# Side-chain changes at the interface of a minibinder and a DUF3558 domain-containing protein

Target, a DUF3558 domain-containing protein from Phytohabitans (possibly one domain of it): MCQLLDYVLIERIVGVKFDVAAAQKVDKTYTCAVQSMGAPRPDILLSVTVTTADAEVFQEELIPEGGAAVKGLGKAAYRQIRGAGGSAGPGVEVGWLTADARLIVLRYTFAAGQPRSAADALAPKLVELAKEINQTSV

Starting minibinder, 85 residues: NNYKMSEKQRKIAITAAEKLLMLLKDIPSDKEVELEIRMNVDGREYVGEFERKSDGTYEGTMSAESKEEADALAAAVLEALKALQ

The two are predicted to dock like this:
Amino acid sequence: MCQLLDYVLIERIVGVKFDVAAAQKVDKTYTCAVQSMGAPRPDILLSVTVTTADAEVFQEELIPEGGAAVKGLGKAAYRQIRGAGGSAGPGVEVGWLTADARLIVLRYTFAAGQPRSAADALAPKLVELAKEINQTSV
Amino acid sequence: NNYKMSEKQRKIAITAAEKLLMLLKDIPSDKEVELEIRMNVDGREYVGEFERKSDGTYEGTMSAESKEEADALAAAVLEALKALQ
């Protein structure tokens, strides 16, 4: 199950309690989502993909539009503020390349109606969570 | 074969299917996918393991206090996955 997403760690850093963990594996990608029984949002999604990409490929091809570089996280990392869309509010994404050839993407999505400023405020906390996950994963 | 699920158990099965389908939303329907779910409800933990086959069918199991409950929950999740996908 989602061992990298510790409910206690998440509550401490981002301040939200979750009670559902759902996971999938397809091809080379493992994805875990933590959610609540009563609502589809907020949620946290973590994906881990085995990759042959190096830091150059990551920086040139894998950073999404609007992503900003993050220092001190893996071999290369970004953070991105995501706009609201559909039935979801805004979000924050942190993606990074680990020392052992894995691409990790961590995403928090707010409930609809939450302002972008909530995502802006969350971004440093989600980077902190990503660093904790990276320290315990390898 | 006479096990009757409570309303609570039916809601658990439906919620499990909905959460799993959210994960499957962007995955092509012909890809095999391994699925897991863990839910904490009223102090009890429910754990499920499922697989979507390449032909679009599902298989899986749920944990429960008895085999009858586990089998009923698993069947309900599978039915919900088929109905809601």

The site comprised a target strand running from Asp19 to Val26, a neighboring strand carrying Gln35, the loop from Ser36 to Arg41, and Met1. The binder's first strand paired with the target's strand through backbone hydrogen bonds from binder residues 34, 36, 38 and 40. Its first helix lay alongside, and the loop between helix and strand reached target Val26 and Asp27.

All structures and binding outcomes described here were computed by a prediction model, not measured. Every change was made in the binder, and each mutant was compared with its parent, the best design up to that point.

## The helix face

Leu20→Tyr left predicted affinity about level with that of the parent, the starting design. The leucine had only grazed target Ala22, and the tyrosine made no lasting contact. Binder Lys19 lost its hydrogen bonds to the target backbone while binder Lys11 and Ile12 reached target Met37, so small rearrangements along the helix appeared to be tolerated.

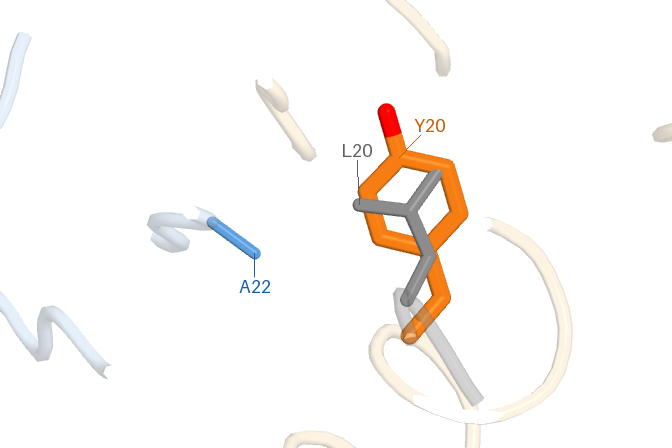
Leu20→Tyr near target Ala22, with the old side chain in gray, the new one in orange and target residues in blue. Each close-up shows one of several predicted models, with close polar atoms joined by dashes; the text goes by what most predictions agree on, which may be fewer bonds.

Lys19→Leu/Ile27→Gly/Glu36→Leu was classed as affinity-preserving in the prediction. Binder Leu19 gave up hydrogen bonds to the backbone of target Ser36 and Ala39 but rested against target Ala22 and Gln35. Binder Gly27 left target Val26, which binder Pro28 now touched. Leu36 on the binder strand lost a hydrogen bond to target Met1 yet still lay against it. New nonpolar contacts may have offset the losses.

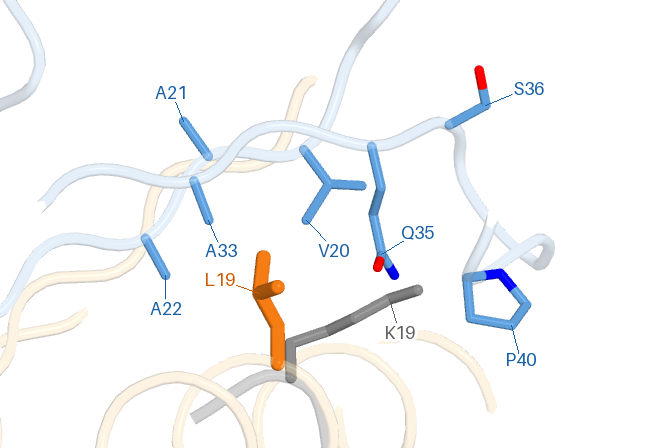
Lys19→Leu with target Val20, Ala22, Gln35, Ser36 and Pro40.

## The paired strand

After Ile37→Lys, predicted binding was far worse than that of the parent. The isoleucine had sat against target Val20 and Ala22, and the model could not place the mutant on the target with any confidence. A plausible cause was the cost of burying a charged amine against these nonpolar side chains.

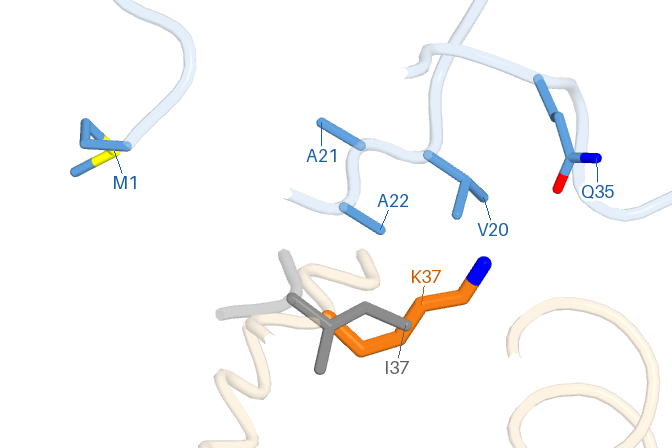
Ile37→Lys with target Val20, Ala21 and Ala22.

According to the model, Val33→Thr/Arg38→Ile/Asn40→His likely had little effect on binding. Binder Thr33 only brushed target Val26, which the valine had contacted fully. Binder Ile38 still lay against target Met1, and positions 38 and 40 kept their backbone hydrogen bonds to target Ala21 and Asp19. Such bonds do not involve the side chain, which may explain the tolerance.

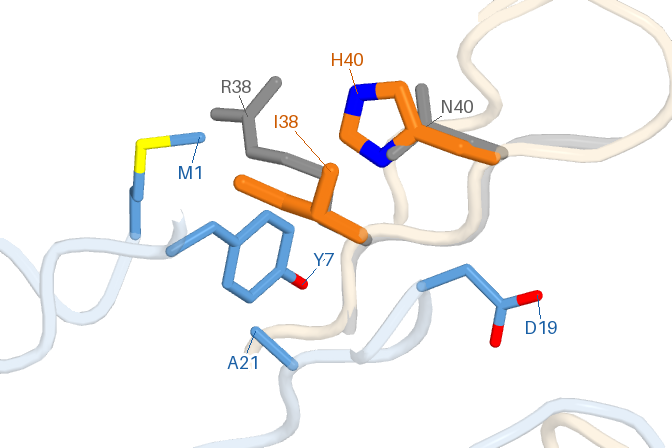
Arg38→Ile and Asn40→His with target Met1, Tyr7, Asp19 and Ala21.

With Glu36→Val, the binder was predicted to bind the target less readily. Backbone pairing with target Ala23 survived, but both the hydrogen bond and the packing with target Met1 disappeared, and binder Arg38 lost Met1 too. The earlier Leu36 mutant had lacked that hydrogen bond without a net penalty, so valine's shorter reach was the likelier problem.

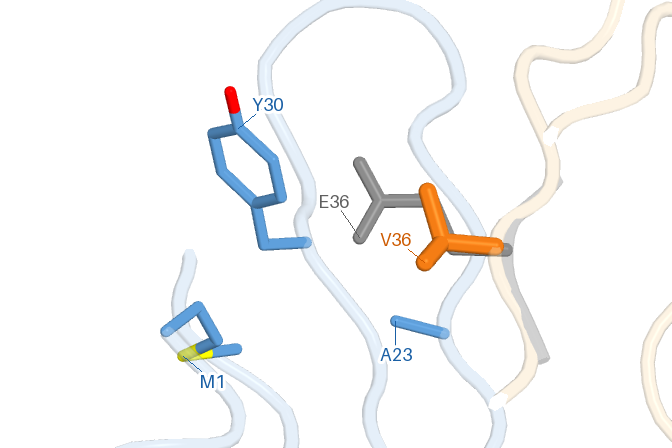
Glu36→Val with target Met1, Ala23 and Tyr30.

Predicted affinity decreased following Ile37→Met. The methionine touched target Ala22 but not Val20, and the helix contacts shifted, with binder Lys19 losing its bonds to the target backbone. Similar losses had been tolerated in other mutants, so the contacts did not settle the cause. Together with the lysine result, this suggested a preference for isoleucine's compact, branched shape, which also suits a strand.

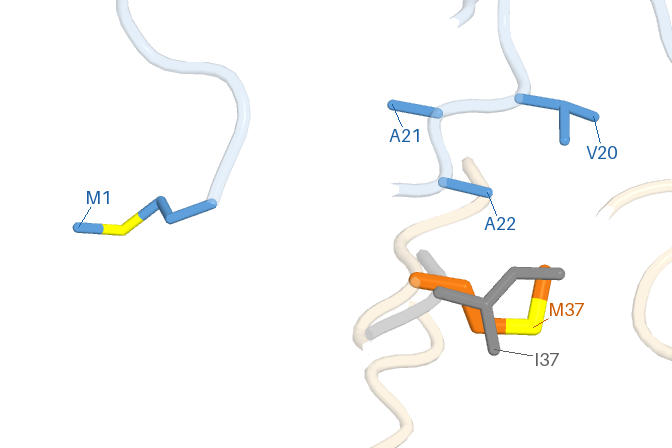
Ile37→Met with target Met1, Val20, Ala21 and Ala22.

The prediction marked Val33→Tyr as affinity-lowering. The tyrosine contacted target Val26 as the valine had, so the larger ring gained no new partner. Since threonine had been accepted in an earlier combination, this position may favor a small side chain, although the contacts showed no clear defect.

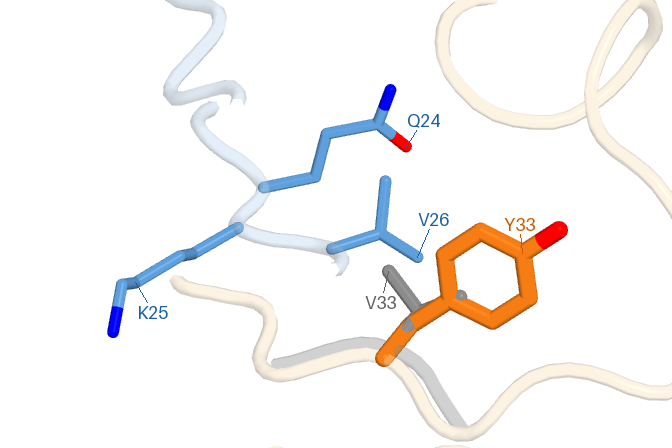
Val33→Tyr with target Gln24, Lys25 and Val26.

## The helix and its adjoining loop

Modelled binding of Leu23→Ala/Leu24→Ala/Ile27→Thr was worse than that of the parent. Binder Leu23 had covered target Ala22, Ala23 and Gln24, a stretch the alanine scarcely reached. Binder position 24 was marginal before and after, while Thr27 kept its contact with target Val26 and added a hydrogen bond to target Gln24. Lost packing at position 23 was a plausible cause, but it was not tested alone.

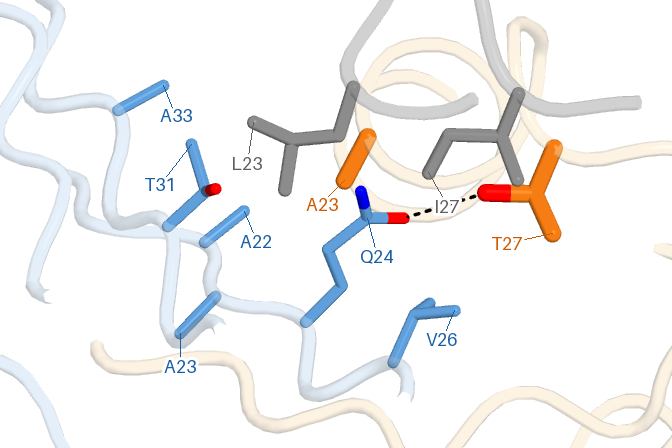
Leu23→Ala and Ile27→Thr with target Ala22, Ala23, Gln24 and Val26.

By the model's account, Thr15→Ala/Leu35→Ile/Met39→Leu likely diminished binding by a large margin. Binder Ala15 and Leu39 both fell away from target Met37, although Leu39 retained target Val20. Binder Ile35 only skimmed target Gln24, against which the leucine had rested. Packing thinned in two areas at once, and no single change could be blamed.

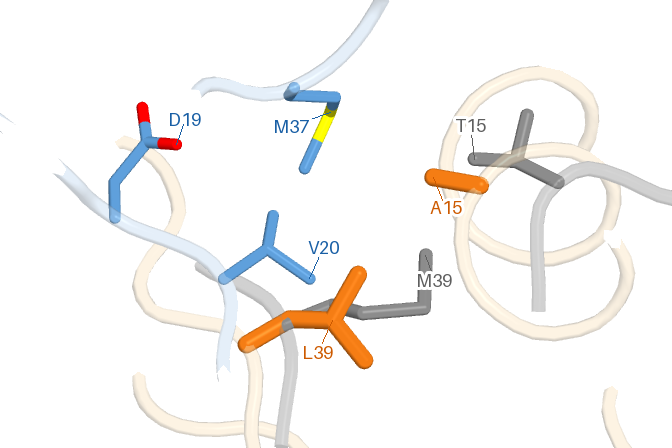
Met39→Leu and Thr15→Ala with target Asp19, Val20 and Met37.

With Ile27→Thr alone, the binder was predicted to bind more readily, and this mutant became the parent. Threonine, branched like isoleucine, preserved the contact with target Val26 while adding a hydrogen bond to target Gln24, probably through its hydroxyl. Binder Val33 also gained contact with that glutamine. The result implied that the two alanines had been the liability in the earlier mutant containing Thr27.

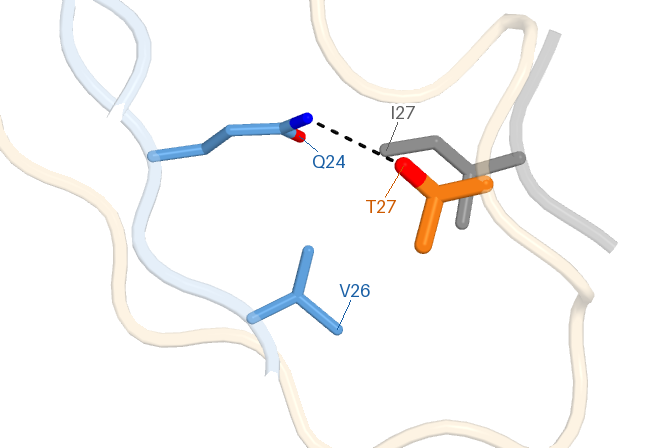
Ile27→Thr with target Gln24 and Val26.

Predicted affinity fell sharply following Leu20→Lys/Leu23→Phe/Leu35→Phe. Binder Phe23 extended to target Thr31, Cys32 and Ala33, and binder Phe35 stayed against target Gln24. Binder Lys20 formed a hydrogen bond to that glutamine, but binder Thr27 lost its own. The two rings may have crowded this region, and their broader contact did not translate into a better prediction.

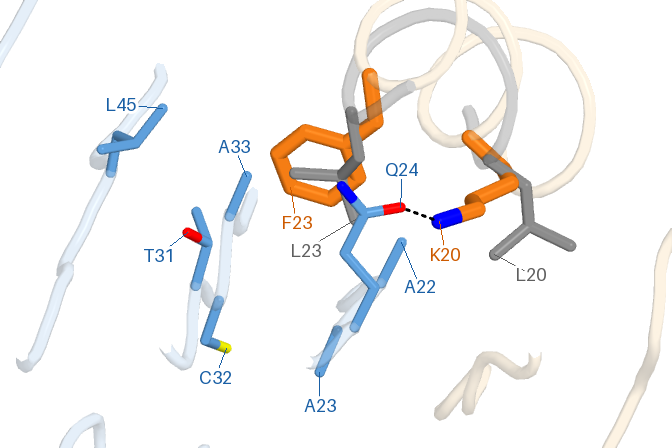
Leu23→Phe and Leu20→Lys with target Ala22, Gln24, Thr31, Cys32 and Ala33.

Leu23→Ser/Val33→Leu/Arg38→Thr was computed to be strongly affinity-lowering. Binder Ser23 kept a backbone hydrogen bond to target Gln24 but none of the leucine's packing. Binder Leu33 lost contact with target Gln24, and binder Thr38 with target Met1. The backbone bond between binder Glu34 and target Lys25 also opened. A new salt bridge from binder Lys19 to target Asp43 evidently did not compensate.

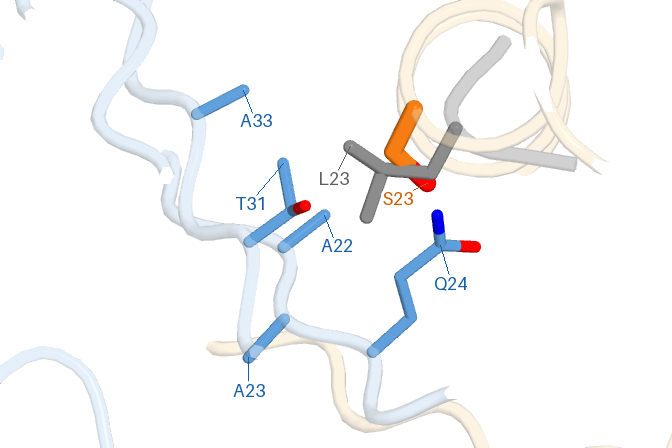
Leu23→Ser with target Ala22, Ala23, Gln24, Thr31 and Ala33.

After Met22→Asn, predicted binding was on par with that of the parent. The methionine had leaned on target Gln35, which the shorter, polar asparagine hardly reached. That contact had come and gone among the mutants, consistent with a peripheral role, and the change was not retained.

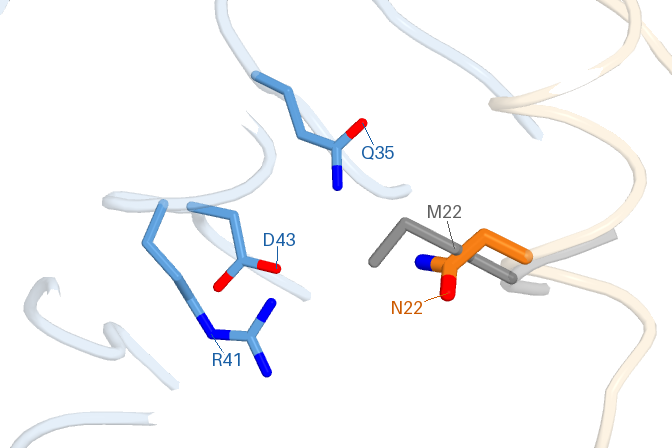
Met22→Asn with target Gln35, Arg41 and Asp43.

## Where helix and strand meet

The model indicated that Lys19→Gln/Leu23→Ile/Glu34→Asn likely weakened binding. Binder Gln19 hydrogen-bonded to target Gln35 but lacked the lysine's bonds to the backbone of target Ser36 and Ala39. Binder Ile23 kept the leucine's packing partners and added target Thr31 and Cys32, but lost the backbone bond to target Gln24. Binder Asn34 remained paired with target Lys25. The lost hydrogen bonds or isoleucine's lower helix propensity may have contributed.

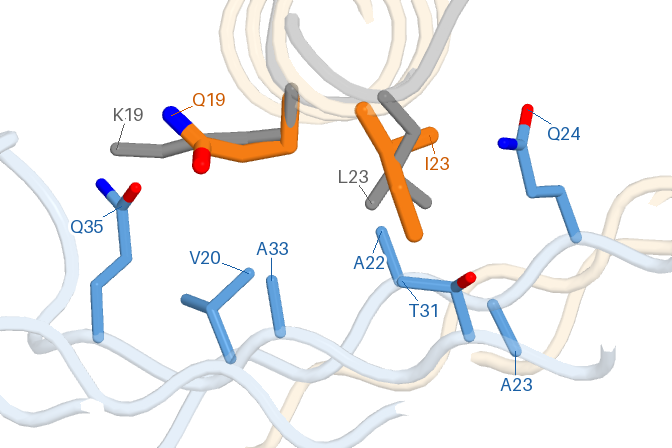
Leu23→Ile and Lys19→Gln with target Val20, Ala22, Gln24, Thr31 and Gln35.

Carrying Leu23→Glu/Glu34→Asp/Asn40→Gln, the binder was expected to bind less readily. Binder Glu23 touched target Ala33 but no longer covered target Ala22, Ala23 and Gln24. Binder Asp34 and Gln40 preserved the strand pairing, and Gln40 added packing with target Tyr7 and Asp19. A carboxylate in the leucine's largely nonpolar seat was the most plausible liability.

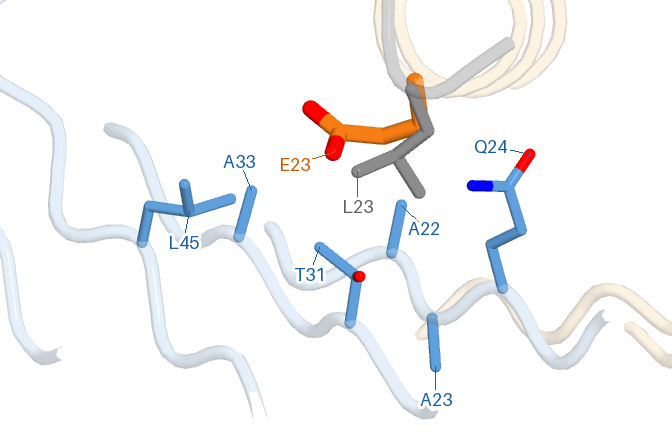
Leu23→Glu with target Ala22, Ala23, Gln24, Thr31 and Ala33.

Modelled affinity dropped steeply following Thr27→Gly/Glu34→Tyr/Leu35→Tyr. Glycine removed both the hydrogen bond to target Gln24 and the contact with target Val26. Binder Tyr34 kept its backbone bond to target Lys25, whereas binder Tyr35 made only glancing contact with target Gln24. Glycine had been tolerated in an earlier combination, so the tyrosines may have accounted for part of the loss.

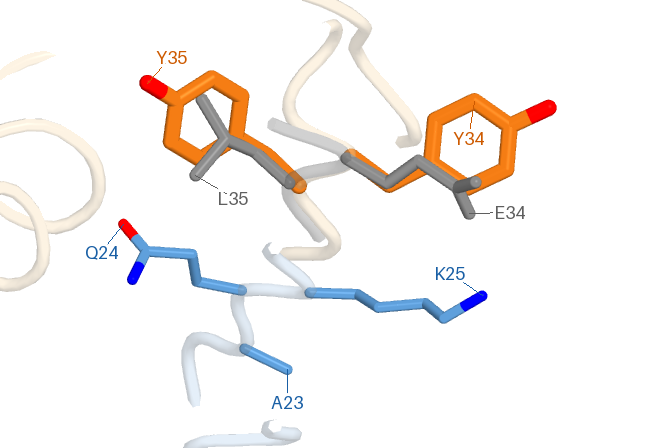
Glu34→Tyr and Leu35→Tyr with target Ala23, Gln24 and Lys25.

Leu23→Ala/Glu34→Arg/Met39→Leu was predicted to be markedly affinity-lowering. Alanine again left target Ala22 and Gln24 almost uncovered. Binder Arg34 maintained the strand pairing but brought a positive charge close to target Lys25. Binder Leu39 kept the methionine's contacts with target Val20 and Met37, so lost packing at position 23 and charge repulsion were the more likely causes.

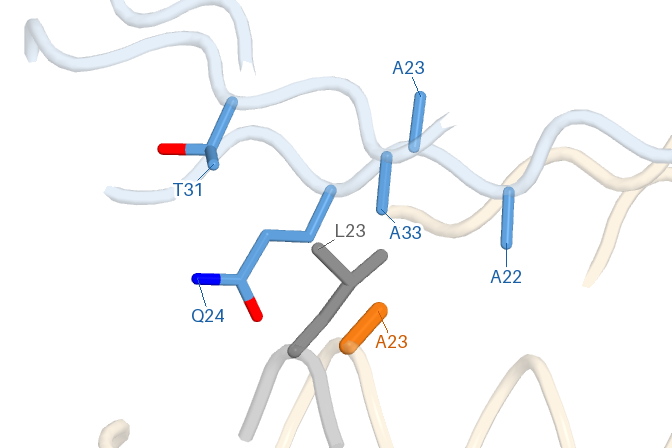
Leu23→Ala with target Ala22, Ala23, Gln24, Thr31 and Ala33.

## Around target Met37

Predicted binding after Thr15→Val/Lys19→Arg/Met39→Leu was better than that of the parent, and this mutant replaced it. Binder Val15 offered target Met37 a fully nonpolar side chain of threonine's shape, and binder Leu39 held target Val20 and Met37. Binder Arg19 kept the hydrogen bonds to target Gln35 and the Ser36 backbone, exchanged the Ala39 backbone for that of Met37, and lay against target Pro40. Its broad guanidinium group may suit this loop, although none of the changes was isolated. Leu39, also present in two much poorer mutants, was evidently acceptable in this setting.

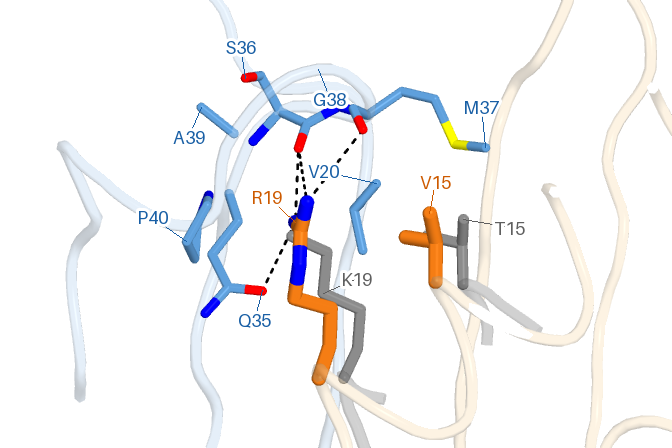
Lys19→Arg and Thr15→Val with target Val20, Gln35, Ser36, Met37 and Pro40.

In the model, Ile12→Ala likely made no difference to binding. The isoleucine had been at the fringe of target Met37. The alanine settled against that residue while binder Val41 lost contact with it, an apparently even exchange, and the parent was kept.

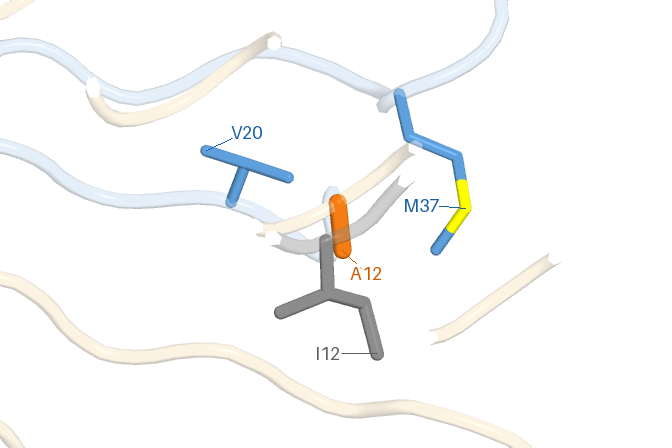
Ile12→Ala with target Val20 and Met37, the old binder laid onto the new pose.

## The resulting interface

The best design overall carried Thr15→Val/Lys19→Arg/Ile27→Thr/Met39→Leu. It was predicted to bind far better than the starting design, and its interface was modelled with confidence.

Final sequence: NNYKMSEKQRKIAIVAAERLLMLLKDTPSDKEVELEIRLNVDGREYVGEFERKSDGTYEGTMSAESKEEADALAAAVLEALKALQ

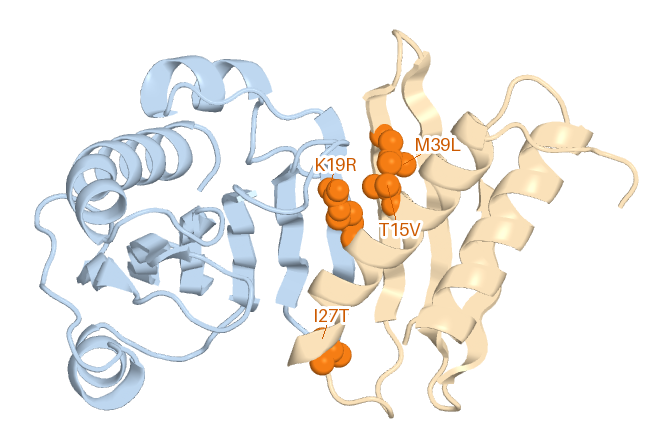
The whole final complex, with the target in pale blue, the binder in pale orange and the side chains that differ from the start as orange spheres.

The predictions favored a binder strand paired through residues 34, 36, 38 and 40 with target Lys25, Ala23, Ala21 and Asp19. Along that strand they favored isoleucine at 37 over target Ala22, a small branched residue at 33 beside target Val26, and enough length at 36 to reach target Met1. Leucine appeared preferable at binder positions 23 and 35, against the target's Ala22 to Gln24 stretch. Every mutant that replaced either fared worse, although always with other changes present.

The only single change predicted to improve binding was threonine at binder position 27, which engaged both target Gln24 and Val26. At the opposite end, the predictions favored nonpolar residues at 15 and 39 around target Met37 together with arginine at 19 bonding to the target's loop backbone. Binder positions 12, 20, 22, 38 and 40 accepted at least one substitution.

The predictions argued against lysine or methionine at binder position 37, valine at 36 and tyrosine at 33. Less directly, they disfavored small, charged or aromatic residues at 23, aromatic rings at 35, and a positive charge at 34 next to target Lys25.